# Residue replacements in a nanobody against a DUF2787 family protein

The target was a DUF2787 family protein from Photobacterium damselae. Its site combined acidic loops and strands with a hydrophobic patch and a neighbouring helix.

Target sequence: MFFNADRMLLPVSKVLLNKLYELALQHGLNKDTKAIIIRFVDSQYDIDKDGTQPIEIKMVEIYGLWRFVYMEEFSYQEELYFELHKETEFDFRRNRASFLLMDYMVLSDEVVQDFYPKWEATLLNRLKEGAYDQISVTLK

Starting nanobody: EVQLVESGGGVVQPGGSLRLSCVASRITLKGRVMAWYRQTPGNQRDWLATILSNDLSAYADSVKGRFTVSRDNAKNTVYLQMNSLRPEDTALYYCRDIRNDYWGQGTLVTVSS

Co-folded model of the target and the binder:
């Protein structure tokens, strides 16, 4: 599984790439797979904001090279009871991020470049600690 | 009625430090996306820092490395720790609940010799 370096756009670690590859393999990744969606869910996460916020990551294969489409983290807000909303989004296809709920920034923006490694480190720590008890992989 | 009340502003010399507090009533700040802004007379409010539901934070380039946003859920309070203050940091400082567009009334910070 080789990623297109020119389409990375954020400093995605090899540790995360390896983890996503392992999850995809465990769920049947093969030569014909063109898209991967991985959803990380903590069944303990609720509107009291106990537990760990869900994350979704999408990747696609184009001419033998993989690229990210998006990485998204969701949260409940009290005024939007029972609805998960995107709170953090890295949109690789459109080259933009949103983590202020209102404004988009280009992925090359220093604010985004400084924030992304912290966000990724949090995901990797959650995986190490077993925070997500429901990991689903959709292969297309 | 939801209220956000900032405090901790005052007069400080260049190079000094202040910690601002934003205390909320009638809403719980745990897991809310909260931000700090500042405003000088005749200008729009400038974004400084945001703390997300997961307690990660982002900073404007003008304050990165000098300011730190944090949250204390037990006190229902968000903080802005301001270090290495400069005369250009003189402004009225606001906290904001970004999603619901609630604003505090502001606390004044003056940095002067």
């Amino acid at each position: 599984m080789f990623f297109n370096a020119d389409r990375m756009l954020l400093p995605v670690s090899k540790v995360l790439l390896n983890k996503l590859y392992e999850l995809a393999l465990q769920h049947g990744l093969n030569k014909d797979t063109k898209a991967i969606i991985i959803r990380f869910v903590d069944s303990q996460y609720d509107i009291d904001k106990d537990g760990t916020q869900p994350i979704e990551i999408k990747m696609v294969e184009i001419y033998g090279l993989w690229r990210f489409v998006y990485m998204e983290e969701f949260s409940y807000q009290e005024e939007l009871y029972f609805e998960l909303h995107k709170e953090t989004e890295f949109d690789f296809r459109r080259n933009r991020a949103s983590f202020l709920l209102m404004d988009y920034m280009v992925l090359s923006d220093e604010v985004v470049q400084d924030f992304y490694p912290k966000w990724e480190a949090t995901l990797l720590n959650r995986l190490k600690e077993g925070a997500y008890d429901q990991i689903s992989v959709t292969l297309k | 009625e939801v209220q956000l009340v900032e405090s901790g502003g005052g007069v400080v010399q260049p190079g000094g430090s202040l910690r601002l507090s934003c205390v909320a009533s009638r809403i719980t700040l745990k897991g809310r996306v909260m931000a700090w802004y500042r405003q000088t007379p005749g200008n729009q409010r400038d974004w400084l820092a945001t703390i997300l539901s997961n307690d990660l934070s982002a900073y404007a380039d003008s304050v990165k490395g000098r300011f730190t946003v944090s949250r204390d859920n037990a006190k229902n309070t968000v903080y802005l720790q301001m270090n290495s203050l400069r005369p250009e940091d003189t402004a009225l400082y606001y906290c904001r609940d970004i999603r619901n567009d609630y604003w505090g009334q502001g606390t004044l910070v003056t940095v002067s010799s």

All structures and binding effects here were computed, and only experiments could confirm them. Numbering runs sequentially along each chain, without an antibody scheme. Each trial was compared with the working design, the best one up to that point.

## Trial 1: L52N + S57T

This pair outperformed the starting nanobody in silico and became the working design. In CDR2, L52 had rested against target E87, F99 and F115, whereas N52 hydrogen-bonded to E87, plausibly a better match for a carboxylate. T57 kept the backbone hydrogen bond to target K118, and CDR1 residues 31 to 33 gained hydrogen bonds to target Q77. Neither replacement was tested alone.

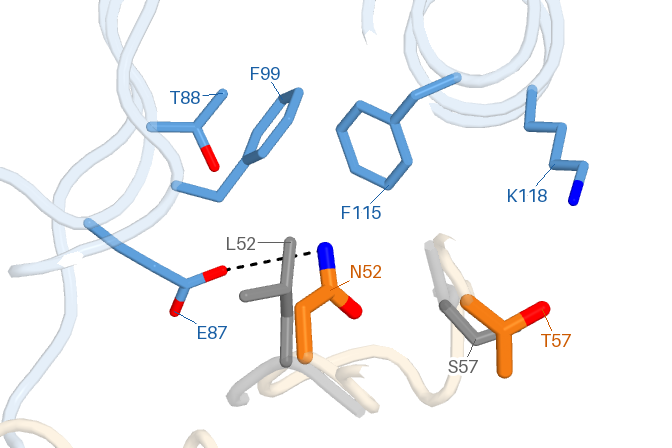
L52N + S57T near target E87, F99, F115 and K118, with old side chains gray, new ones orange and target residues blue. Only one of the repeated predictions is pictured each time, with dashes for its possible hydrogen bonds; only those that persist from model to model count as bonds in the text.

## Trial 2: R32T + N52D

The modelled interaction got much weaker. R32 in CDR1 had formed a salt bridge with target E79 and a hydrogen bond to the Q77 backbone; the shorter threonine made neither. D52 put a negative charge beside target E87, where asparagine had made a hydrogen bond. Both changes probably suited this acidic surface poorly.

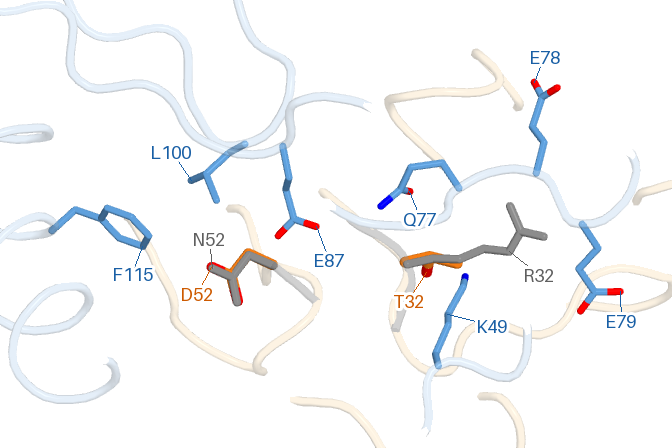
R32T + N52D with target K49, Q77, E79 and E87.

## Trial 3: Y59E + R99K

Predicted binding stayed about the same, so the pair was not kept. CDR2 position 59 only grazed the target with either side chain. In CDR3, K99 preserved arginine's contacts with target Q77 and H85 but lost the E78 salt bridge and L101 packing, suggesting that those two were dispensable here.

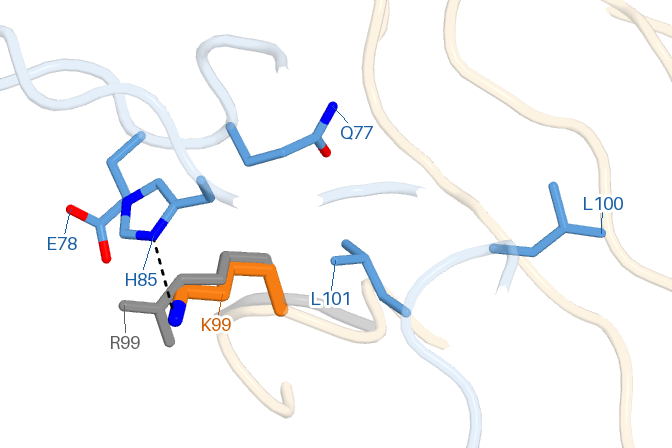
R99K among target Q77, E78, H85 and L101.

## Trial 4: T57F + Y59M

This variant roughly matched the working design in silico and was set aside. Binder position 57 still bonded to target K118 through its backbone, which requires no particular side chain. M59, like the tyrosine, only brushed target V111. Binder N52 lost its bond to target E87 without an evident net cost.

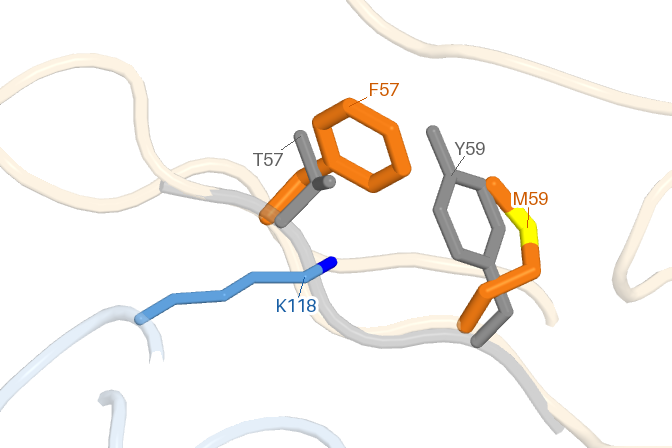
T57F + Y59M beside target K118.

## Trial 5: I27P + V33G

These CDR1 replacements were predicted to weaken binding greatly, and the nanobody could no longer be placed reliably. I27 had been marginal to the interface, but V33 had packed against target E87 and L100 and made a backbone bond to Q77. Glycine removes that side chain and proline restricts the backbone, so either might have unsettled the loop.

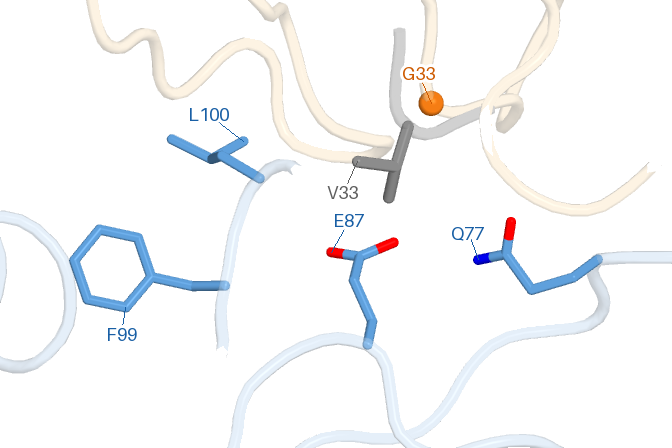
V33G with target Q77, E87, F99 and L100.

## Trial 6: I27Y + T57F

The pair underperformed badly in silico. Y27 stayed at the fringe near target E79, while F57 lost the backbone bond to target K118, and framework W47 left target V111. Since F57 had been tolerated in trial 4, the tyrosine or the combination may have been responsible, though the contacts did not show how.

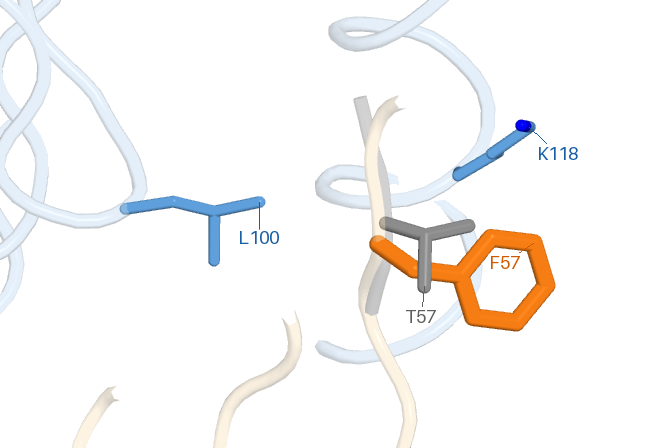
T57F near target L100 and K118.

## Trial 7: V33I + I98L

Here the modelled interaction got weaker. I33 still touched target E87 but lost valine's L100 packing and Q77 backbone bond, and neighbouring R32 also lost its bond to Q77. In CDR3, L98 reached target L100 as well as L101. The extra bulk at position 33 may have displaced CDR1.

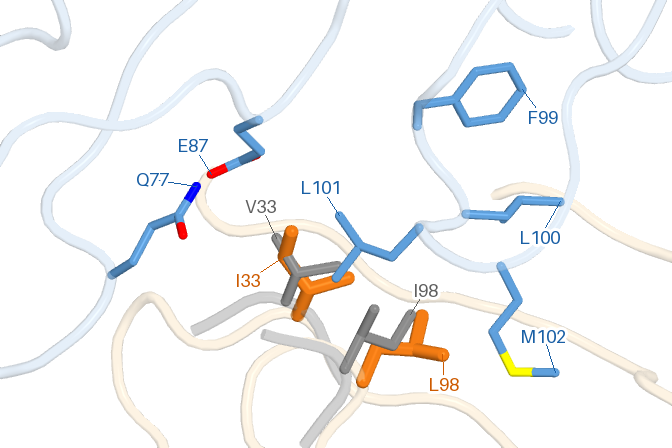
V33I + I98L with target Q77, E87, L100 and L101.

## Trial 8: G31I + Y59R

Predicted binding fell sharply. I31 packed against target E78 and E79, and R59 gained a salt bridge with target D114, but the hydrogen bonds from binder residues 31 to 33 to target Q77 disappeared. Glycine may have allowed a close backbone approach that a branched side chain prevented.

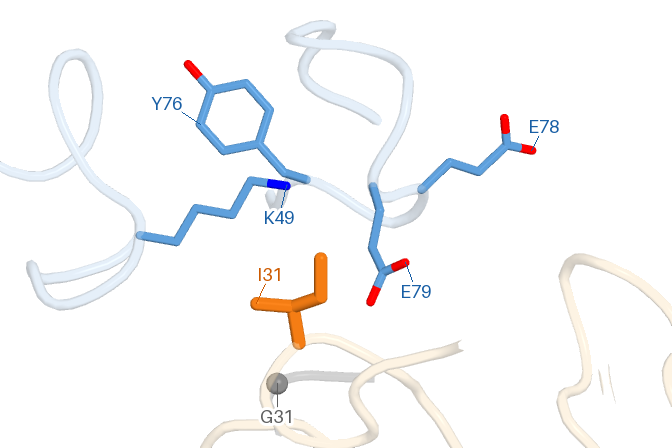
G31I near target K49, Y76, E78 and E79.

## Trial 9: G31D + R32P

This variant heavily underperformed in silico and adopted a different pose. Neither new residue held a steady contact, so their predecessors' bonds to target Q77 and E79 were gone. Added negative charge near an acidic loop and proline's missing amide hydrogen were both plausible causes.

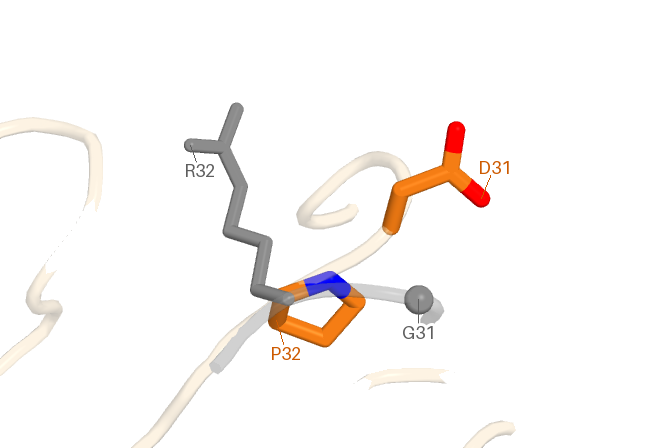
G31D + R32P, with the old binder laid onto the new pose and no target residue near enough to draw.

## Trial 10: I27K + N54E

The modelled interaction became far weaker, with no dependable binding geometry. I27 had only skimmed target E79, whereas N54 in CDR2 had hydrogen-bonded to target E73 and R126. A neutral amide can serve both oppositely charged partners; glutamate may have been repelled by E73.

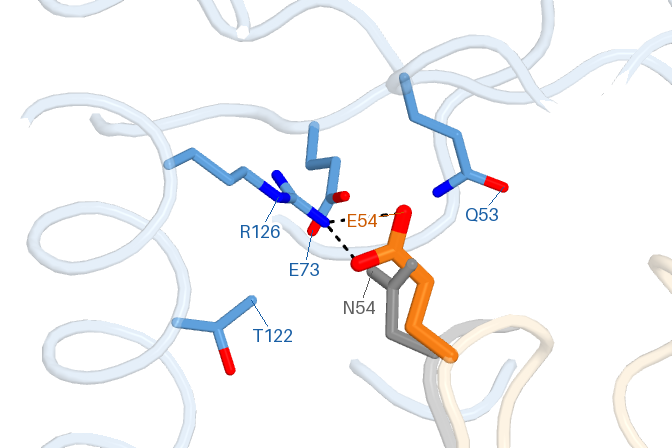
N54E with target Q53, E73, T122 and R126.

## Trial 11: L56W + N100A

A large loss of binding was predicted, and the complex was too uncertain to interpret. Binder L56 had nestled among target F115, K118 and W119, where tryptophan may have been too large. Alanine also removed the CDR3 amide at position 100, a residue that had bonded to the backbone of target Q77.

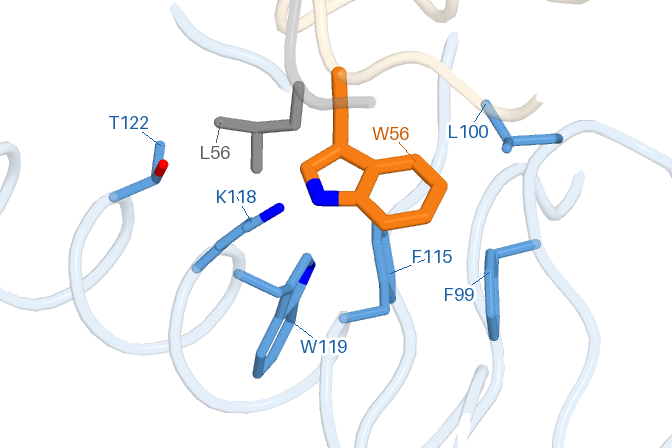
L56W among target F115, K118, W119 and T122.

## Trial 12: R32T + N54K

These replacements also underperformed severely in silico, leaving no trustworthy pose. The arginine that had paired with target E79 was again missing, and lysine at binder position 54 might have been repelled by target R126. Both charges had now fared poorly there, although always alongside another replacement.

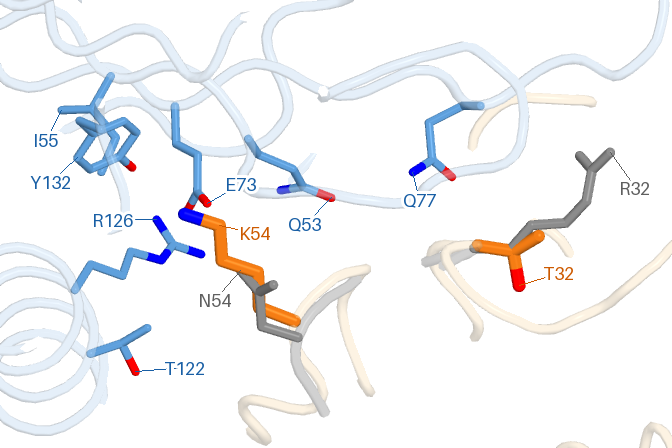
R32T + N54K laid onto the earlier design's pose, with target E73, Q77 and R126.

## Trial 13: G31L + N100H

The pair was predicted to weaken binding substantially. L31 touched target I47 instead of bonding to Q77, and H100 held no stable contact. Binder R32 and V33 lost their Q77 bonds too, and a new one from R99 apparently did not compensate. As in trial 8, bulk at position 31 accompanied loss of this network.

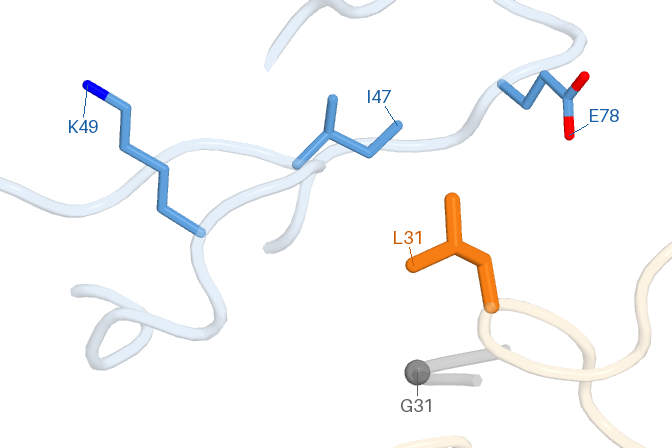
G31L near target I47, K49 and E78.

## Trial 14: R32Y + L56G

Modelled binding dropped steeply, and no reliable placement emerged. Tyrosine lacked the charge that R32 had offered target E79, while glycine could not replace L56 against target F115, K118 and W119. Either loss might have been enough.

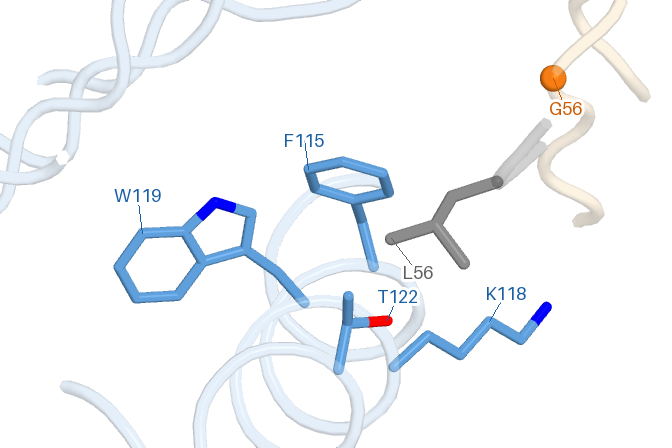
L56G with target F115, K118, W119 and T122.

## Trial 15: A58L + I98L

The modelled interaction got stronger, and this became the working design. In CDR2, A58 had scarcely reached target V111 and F115; leucine packed against both and against F99. L98 traded target L101 for L100 and M102, and framework W47 gained target M105, although N52 lost its bond to target E87. Fuller coverage of the hydrophobic patch probably explained the gain. I98L had also appeared in the weaker trial 7, so its own contribution remained unresolved.

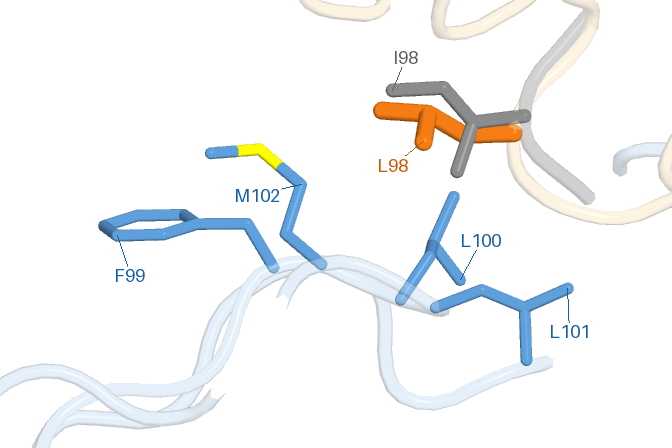
I98L beside target F99, L100, L101 and M102.

## Trial 16: R96K + L98G

This CDR3 pair underperformed the new working design in silico. G98 gave up leucine's packing against target L100 and M102. K96 and other binder residues gained contacts with target L101, but T50 lost target M102 and N100 lost its bond to target Q77. The added contacts seemingly could not offset those losses.

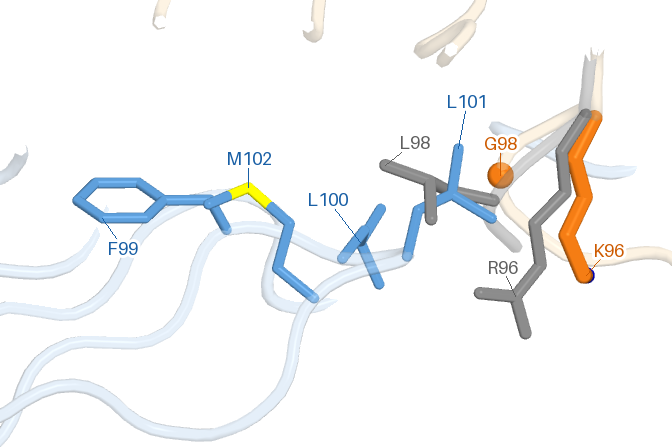
R96K + L98G with target F99, L100, L101 and M102.

## The resulting design and what the target favors

The best design came from trial 15 and carried L52N + S57T + A58L + I98L. It far outperformed the starting nanobody in silico, with a confidently predicted interface.

Final sequence: EVQLVESGGGVVQPGGSLRLSCVASRITLKGRVMAWYRQTPGNQRDWLATINSNDLTLYADSVKGRFTVSRDNAKNTVYLQMNSLRPEDTALYYCRDLRNDYWGQGTLVTVSS

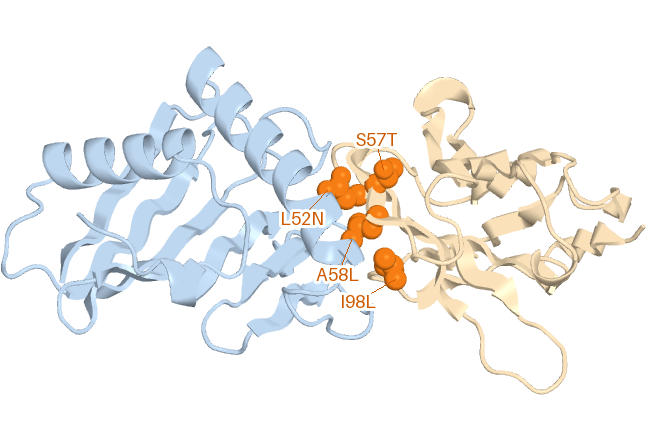
The whole final complex, with the target pale blue, the binder pale orange and the replaced side chains as orange spheres.

On the polar side of the site, the predictions favored a close fit around target Q77, supplied by binder G31, R32, V33 and N100. That meant glycine at 31, a positive side chain at 32 for target E79, and a compact hydrophobic one at 33. Neutral polar residues at binder positions 52 to 54 suited the region around target E87, E73 and R126, although N52's own hydrogen bond did not persist.

On the hydrophobic side, they favored leucines at binder positions 56, 58 and 98, supported by W47, to cover target F99, L100, M102, V111, F115 and W119. Binder positions 57, 59 and 99 tolerated some variation.

Because all replacements came in pairs, the warnings are inferences. The predictions argued against adding a side chain at 31, removing R32, resizing 33 or 56, placing an acid at 52 or either charge at 54, replacing N100, and trimming 98 to glycine.